# Changing an antibody's interface with an ABM domain protein

The surface this antibody covers on its target, a bacterial ABM domain-containing protein, is made mostly of helices and loops, with many acidic side chains among prolines and aromatic rings. The structures and binding effects described here all come from computation, and none has been measured.

Target sequence: MDIPAGAIVREWSALVETARVDEYLTFMRDTTYDRYVAIDGNLGTHIHSRDLGDGRTEVRVLSHWRDEAAIRAFAGYDIQRPISYPDDDEFLLEHPQPVRHWTLR

Starting antibody Fv: VH: QVQLQQPGAELVKPGASVKLSCKASGYTFTRYSMHWVKQRPGRGLEWIGRIKPLNDLIKYNEKFKSKATLTVDKPSSTAYMQLSSLTSEDSAVYYCARYIRIGSRRTYYWGQGTTVTVSS VL: QAVVTQESALTTSPGETVTLTCRSSTGAVTIIIWVNWVQEKPDHLFTGLIGGINKRYPGVPARFSGSLIGNKAALTITGAQTEDEAIYFCALWDDYQYVFGGGTKLTVL

Predicted structure:
Amino acid sequence: MDIPAGAIVREWSALVETARVDEYLTFMRDTTYDRYVAIDGNLGTHIHSRDLGDGRTEVRVLSHWRDEAAIRAFAGYDIQRPISYPDDDEFLLEHPQPVRHWTLR
Amino acid sequence: QVQLQQPGAELVKPGASVKLSCKASGYTFTRYSMHWVKQRPGRGLEWIGRIKPLNDLIKYNEKFKSKATLTVDKPSSTAYMQLSSLTSEDSAVYYCARYIRIGSRRTYYWGQGTTVTVSS
Amino acid sequence: QAVVTQESALTTSPGETVTLTCRSSTGAVTIIIWVNWVQEKPDHLFTGLIGGINKRYPGVPARFSGSLIGNKAALTITGAQTEDEAIYFCALWDDYQYVFGGGTKLTVL
């Protein structure tokens, strides 16, 4: 599980109803996680949640990638644009923010 | 059991507006989005948009943004689509469709459609 | 906005294997693209067949399968039956919208 320095960390986040978060996380494991870890150049993917205390929960996906080219192969040239599926549209309380990318040091 | 009831037909005049209904039963109405789809004879399907009854969050196909208005009435579990400034191009069958998730699979349960005829 | 293209009509016979395709004007249909297949039978009877490229919905006969062939999505009916005569639509999910193809009318003679 050693991820080399220079790897790209891709951060996607969104808000869902807390009452439906377990249902959404099951979907994410069955689709987003499985698809991401199968892509050449994915070095790992982790899903996180944080209960905001007001009936909303923040869900965050951190994925590690060998390089930006591996990300562009599935996300296109505008890698900040979030990838969405119909279930994301169904569960999300608002449109996701632009995807952030970080360089692992 | 899930049901989506739509009126069978609407006959309307050019320039008028029509409000199409889709009455839902057999599930928690506010929990699932409602989608609307247009079908013209001999042509394909066009997605119009969807509304989330919980928070009235709406997404339109840009082609329909000035034509269609989506609303819900939560107490009656009814979704509505109003079509404005009707022309012959609006003559079509209009479906409501509800998102369904069964395990990791997803589909839509479709209403039977309302046939809108715009005639002079 | 993408334009989704399908064969306008195909003819097959009972017992034959037939493949319908679905192409996007914006590029290849890849494993990341969400593709649905929907069947329309007379009197506006719509039935979802396939979602996520290759996942059959509950109750859909095993003769229906979804796949990627080249740069296109494909719906294959292995051992077509007379009741499979219908119009078949593909729908691609892009930017929080479905984009439908024009539909393929399948005739089973």

H: and L: mark the antibody's heavy and light chains, and residues without a prefix belong to the target. Numbering is sequential along each chain. Each step changes the current lead, the best design so far, and is compared with it.

## L:Ile31→Ala

L:Ile31, in CDR-L1, makes a backbone hydrogen bond to Arg35. Does the alanine variant hold onto the target as well as before?

Yes, about as well, by prediction, and the lead stays. Alanine makes the same bond, which needs no particular side chain.

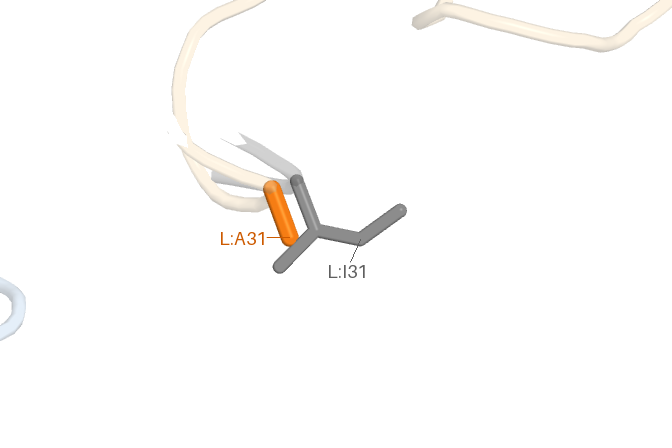
L:Ile31→Ala, with the old side chain gray and the new one orange; target residues, blue in these close-ups, are too distant to appear here. The close-ups each come from a single predicted structure, whose polar contacts are dashed; the discussion ignores those that don't recur across predictions.

## L:Tyr96→Phe

L:Tyr96, in CDR-L3, rests against Ser84, Asp89, His95 and Pro96. What happens to binding when it loses its hydroxyl?

Binding is predicted to improve, and this variant becomes the current lead. Phenylalanine keeps the contacts with Ser84, His95 and Pro96. The hydroxyl had no hydrogen bond to the target, so removing it may spare the cost of burying a polar group.

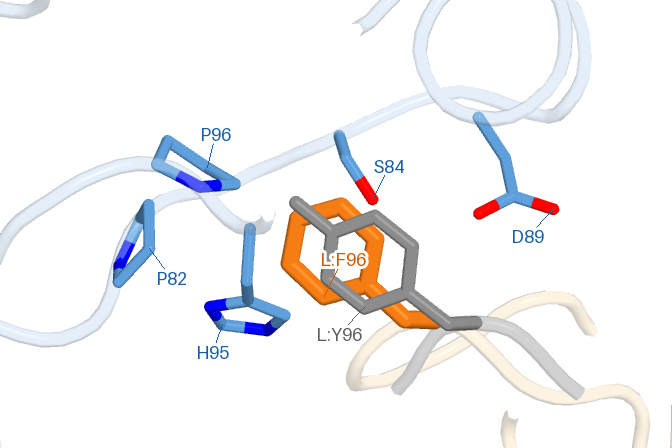
L:Tyr96→Phe beside Ser84, Asp89, His95 and Pro96.

## L:Phe96→Gln

Glutamine now replaces the ring lying against Ser84, His95 and Pro96. Would you regret ordering this variant?

Probably, since predicted binding gets worse, and phenylalanine stays. Glutamine only grazes Arg81 and Pro82, and nearby L:Trp93 loses contact with Tyr85. A flexible amide seems a poor substitute for a flat ring here.

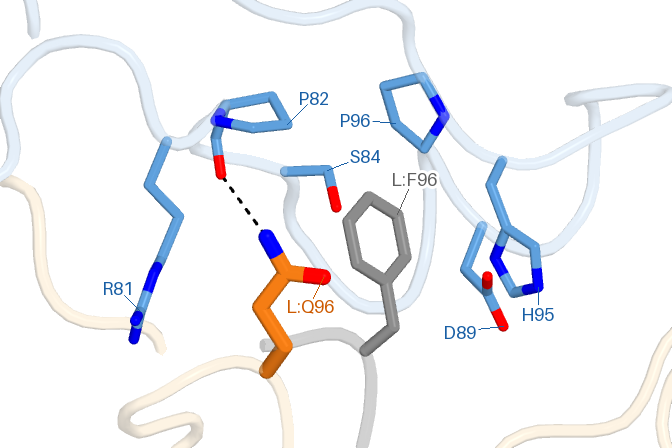
L:Phe96→Gln near Arg81, Pro82, Ser84, His95 and Pro96.

## H:Asn55→Asp

H:Asn55, in CDR-H2, hydrogen-bonds to the backbone of Leu93. Does an aspartate variant hold on as well?

Yes, the modelled binding is level, and the lead is unchanged. Aspartate finds no lasting contact, suggesting that this hydrogen bond contributes little.

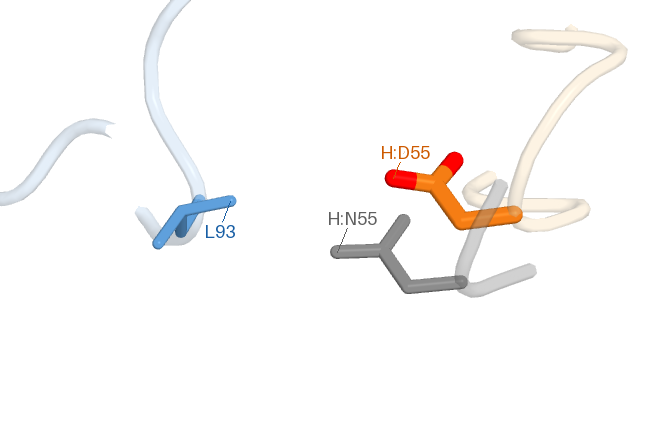
H:Asn55→Asp next to Leu93.

## L:Gly52→Arg/L:Phe96→Ile

L:Gly52, in CDR-L2, makes a backbone hydrogen bond to Arg35, while L:Phe96 covers Ser84, His95 and Pro96. What happens when both change?

Predicted binding deteriorates, so neither is kept. Arginine reaches Thr31 but puts a positive charge near Arg35, and isoleucine merely brushes Arg81. Repulsion, lost packing or both could be responsible.

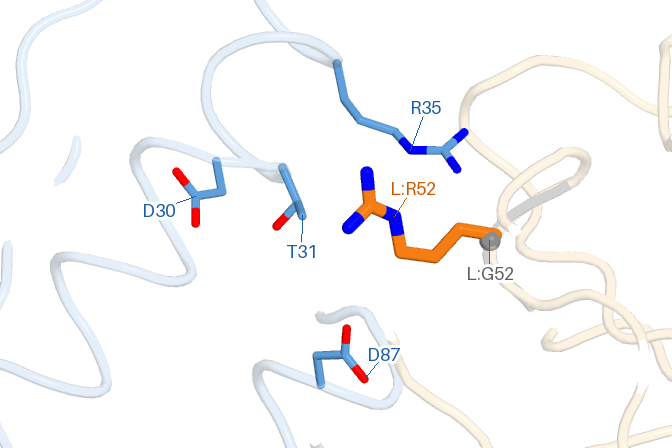
L:Gly52→Arg among Asp30, Thr31, Arg35 and Asp87.

## H:Lys52→Tyr/L:Phe96→Trp

H:Lys52, in CDR-H2, hydrogen-bonds to the backbones of Asp89 and Leu92 and leans on Glu90. L:Phe96 sits against Ser84, His95 and Pro96. Is this pair an order you would regret?

Probably; computed binding gets worse, and the pair is dropped. Tyrosine trades the lysine's bonds for one to the Glu90 backbone. Tryptophan touches Ser84, Asp89 and Pro96 but misses His95. The cost may lie in the lost charge or the larger rings.

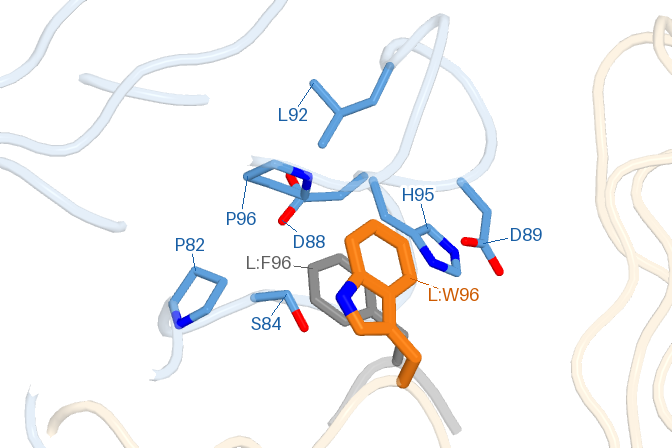
L:Phe96→Trp beside Ser84, Asp89, His95 and Pro96.

## H:Arg50→Ala

H:Arg50, in CDR-H2, forms a salt bridge with Asp89. Can the antibody hold on as well with alanine?

Yes, just as well in the prediction, and the lead stands. The bridge disappears, and H:Ser33 loses its bonds to Glu90. However, H:Tyr32 engages Glu90 and H:Arg31 pairs with Glu17, which may compensate.

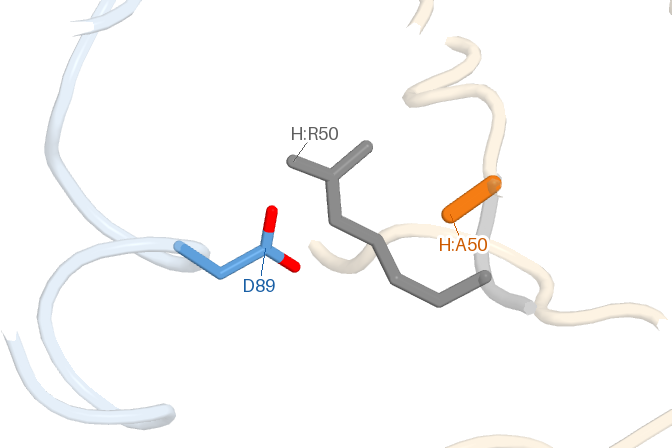
H:Arg50→Ala opposite Asp89.

## H:Lys52→Asn

This step shortens and neutralizes the lysine that contacts Asp89, Glu90 and Leu92. What happens to binding?

It is expected to stay level, so lysine remains. Asparagine keeps the bond to the Asp89 backbone, and H:Asn55 picks up the Leu92 backbone. A neutral hydrogen-bond donor appears sufficient.

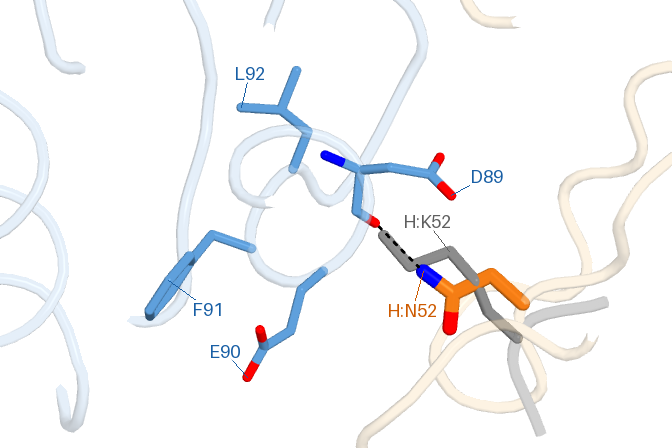
H:Lys52→Asn beside Asp89, Glu90 and Leu92.

## L:Asp95→Ile

In the current lead, L:Asp95 of CDR-L3 makes only glancing contact with Arg81. Would you regret ordering isoleucine here?

Not really; predicted binding is unchanged, as is the lead. Isoleucine lies against Arg81, so this position apparently need not be acidic.

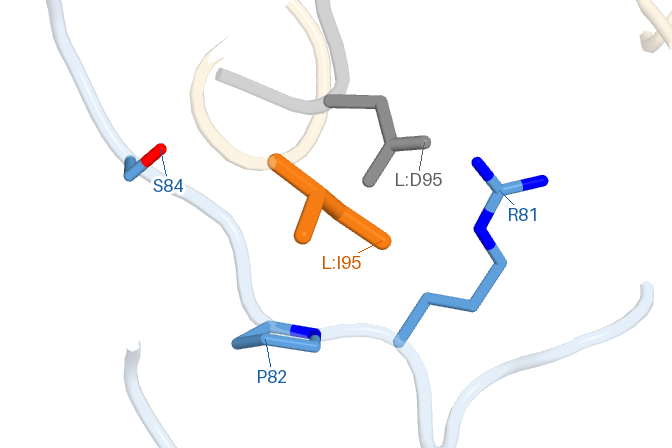
L:Asp95→Ile near Arg81, Pro82 and Ser84.

## L:Tyr98→Ala

L:Tyr98, also in CDR-L3, rests on Pro86. Does the variant hold on as well without that ring?

Yes, the prediction is about equal, and tyrosine stays. Alanine cannot reach the target, but L:Trp34 and L:Trp93 still cover Pro86, perhaps making another ring redundant.

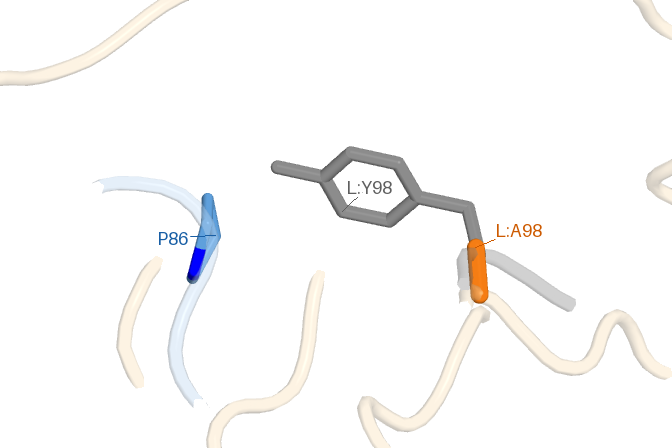
L:Tyr98→Ala beside Pro86.

## H:Arg50→Lys

The arginine that pairs with Asp89 becomes the other long basic residue. What does that do to binding?

Modelled binding stays level, and arginine is retained. Lysine preserves the salt bridge and adds a hydrogen bond to His95, while H:Ser33 shifts from Glu90 to Asp89. These gains and losses may cancel.

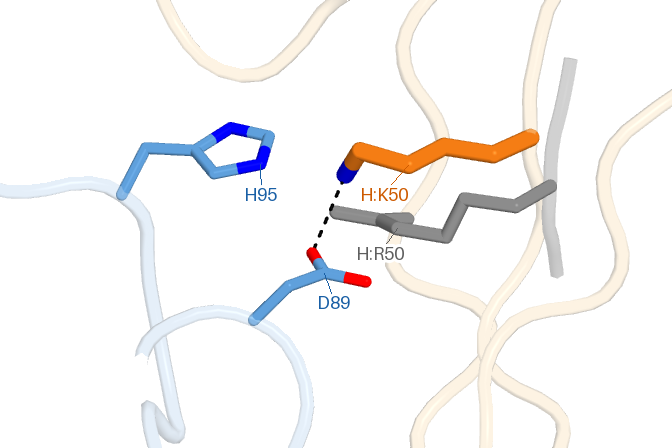
H:Arg50→Lys with Asp89 and His95.

## H:Arg106→Leu

H:Arg106, in CDR-H3, lies against Asp87 and forms a salt bridge with it. Is leucine an order you would regret?

No, it improves predicted binding and gives the new lead. Leucine still touches Asp87, and H:Lys52 gains a salt bridge with Asp89. With Phe27 nearby, a compact nonpolar side chain may fit better than a charge that must shed water.

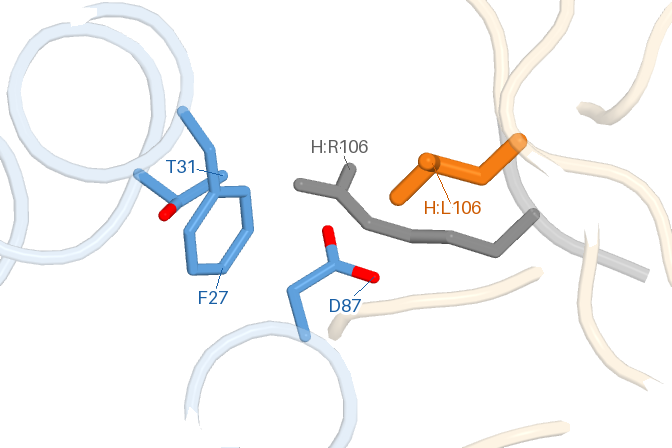
H:Arg106→Leu among Phe27, Thr31 and Asp87.

## L:Phe96→Ile

Isoleucine, this time alone, replaces the ring against Ser84, His95 and Pro96. Does the variant hold on as well as the current lead?

No, it is predicted to hold on far less well and is discarded. Isoleucine makes no lasting contact, and the salt bridges from L:Asp94 to Arg81 and H:Lys52 to Asp89 vanish. Hydrophobicity alone seems insufficient: the site probably needs a ring's reach and flat shape.

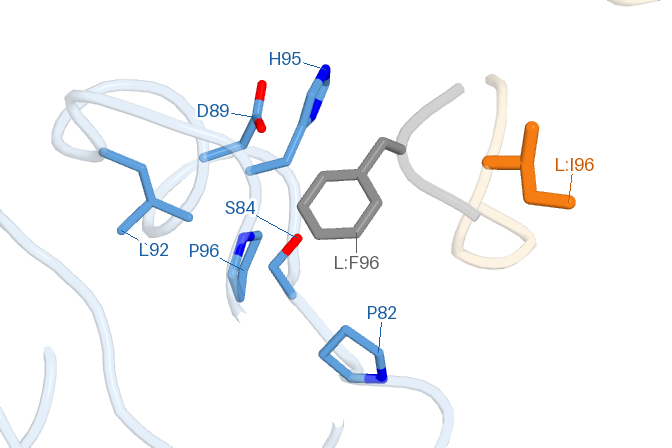
L:Phe96→Ile near Ser84, His95 and Pro96.

## H:Arg50→Asn

Asparagine now replaces the arginine bridging to Asp89. What happens to binding?

It deteriorates in the prediction, so arginine stays. Asparagine scarcely reaches Asp89, and H:Lys52 loses its bridge to that residue too. Since alanine was tolerated, lost charge cannot be the whole explanation. The neighbors' response may matter, as may the different lead.

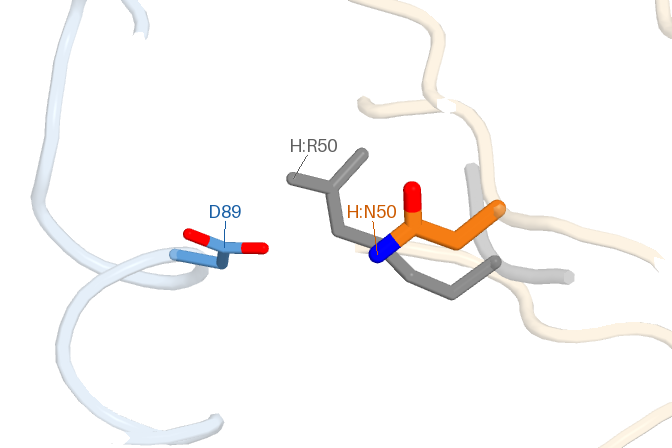
H:Arg50→Asn opposite Asp89.

## H:Arg31→Asp/L:Trp34→Ile

H:Arg31, in CDR-H1, pairs with Glu23 but presses against the like-charged Arg20. L:Trp34, in CDR-L1, covers Arg35, Tyr85 and Pro86. Would you regret ordering both changes?

Not really; computed binding is about the same, and neither is adopted. Aspartate makes a backbone hydrogen bond to Arg20, and isoleucine retains Tyr85 and Pro86. Relief from repulsion might offset the lost contacts, though the separate effects are unknown.

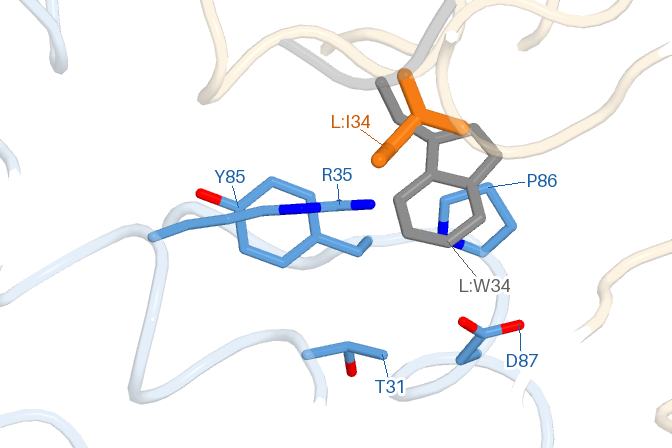
L:Trp34→Ile beside Arg35, Tyr85 and Pro86.

## H:Leu54→Arg/L:Asp94→Tyr

H:Leu54, in CDR-H2, touches Glu17, and L:Asp94, in CDR-L3, forms a salt bridge with Arg81. Does the double variant hold on as well?

Yes, and even better by prediction, so both changes enter the lead. Arginine forms a salt bridge with Glu17 despite the nearby Arg20, while tyrosine has no stable contact. Elsewhere, H:Arg105 pairs with Asp30 and H:Leu106 meets Phe27. The Glu17 bridge is a plausible contributor, but neither change is tested alone.

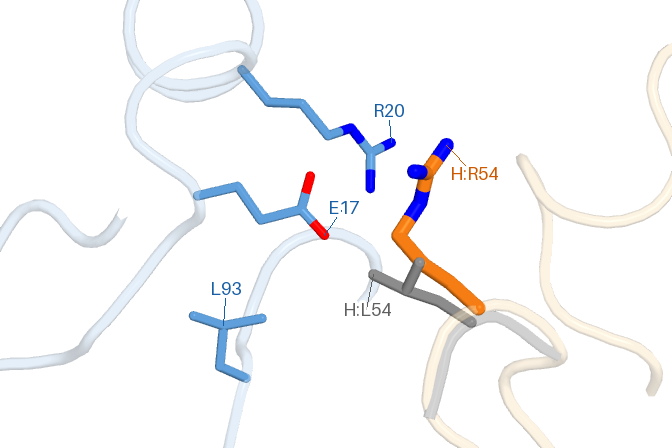
H:Leu54→Arg with Glu17, Arg20 and Leu93.

## H:Tyr108→Lys

H:Tyr108, in CDR-H3, only skims Pro86. What does lysine here do to binding?

Predicted binding stays level, and the lead is kept. Lysine makes no lasting contact. H:Arg105 loses Asp30, and H:Leu106 loses Phe27 and Asp87, so the contacts do not explain the even result.

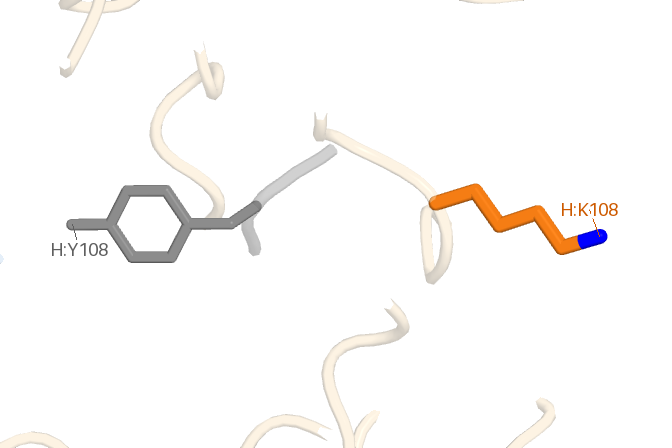
H:Tyr108→Lys, with the old binder laid onto the new pose and no target residue close enough to draw.

## H:Arg50→Gly/H:Tyr99→Asp

H:Arg50 pairs with Asp89. H:Tyr99, in CDR-H3, lies against Pro86 and Glu90 and hydrogen-bonds to the side chain and backbone of Asp87. Is this an order you would regret?

Very probably; predicted binding is far worse, and the lead stays. The complex cannot be modelled reliably, so new contacts are unknown. Removing a positive charge and adding a negative one beside three acidic residues is a likely cause, as is losing the ring, but the blame cannot be divided.

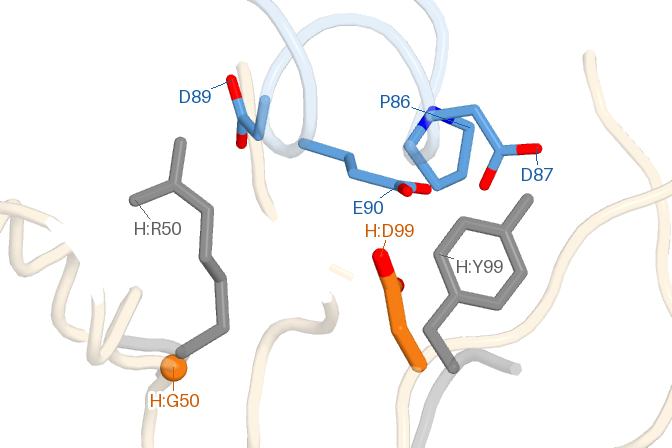
H:Arg50→Gly/H:Tyr99→Asp with Pro86, Asp87, Asp89 and Glu90.

## What this target wants

The best design carries H:Leu54→Arg/H:Arg106→Leu/L:Asp94→Tyr/L:Tyr96→Phe. It is predicted to bind far better than the starting antibody, with moderate confidence in the modelled interface.

Final sequence: VH: QVQLQQPGAELVKPGASVKLSCKASGYTFTRYSMHWVKQRPGRGLEWIGRIKPRNDLIKYNEKFKSKATLTVDKPSSTAYMQLSSLTSEDSAVYYCARYIRIGSRLTYYWGQGTTVTVSS VL: QAVVTQESALTTSPGETVTLTCRSSTGAVTIIIWVNWVQEKPDHLFTGLIGGINKRYPGVPARFSGSLIGNKAALTITGAQTEDEAIYFCALWYDFQYVFGGGTKLTVL

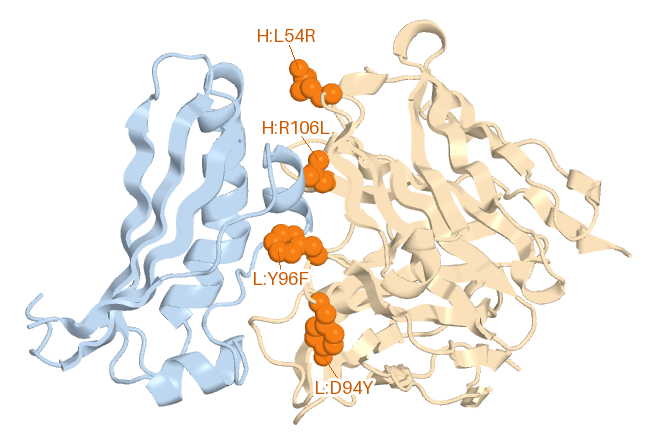
The final complex, with the target pale blue, the antibody pale orange and the changed side chains as orange spheres.

The predictions favor phenylalanine at L:96, against Ser84, His95 and Pro96, and leucine at H:106, near Phe27 and Asp87. They also favor arginine at H:54, facing Glu17, although only tested together with L:Tyr94.

The modelled interface centers on the stretch from Ser84 to Glu90. L:Trp34, L:Trp93 and H:Tyr99 surround Pro86, while H:Ser33, H:Arg50, H:Lys52 and H:Tyr99 supply hydrogen bonds or positive charge to the acidic residues. Individual salt bridges are often dispensable, and L:31, L:95, L:98, H:55 and H:108 each tolerate the substitution tried.

The predictions argue against glutamine or isoleucine at L:96 and asparagine at H:50. They also disfavor larger rings at H:52 and L:96 together and, strongly, combining glycine at H:50 with aspartate at H:99 beside the target's acidic patch.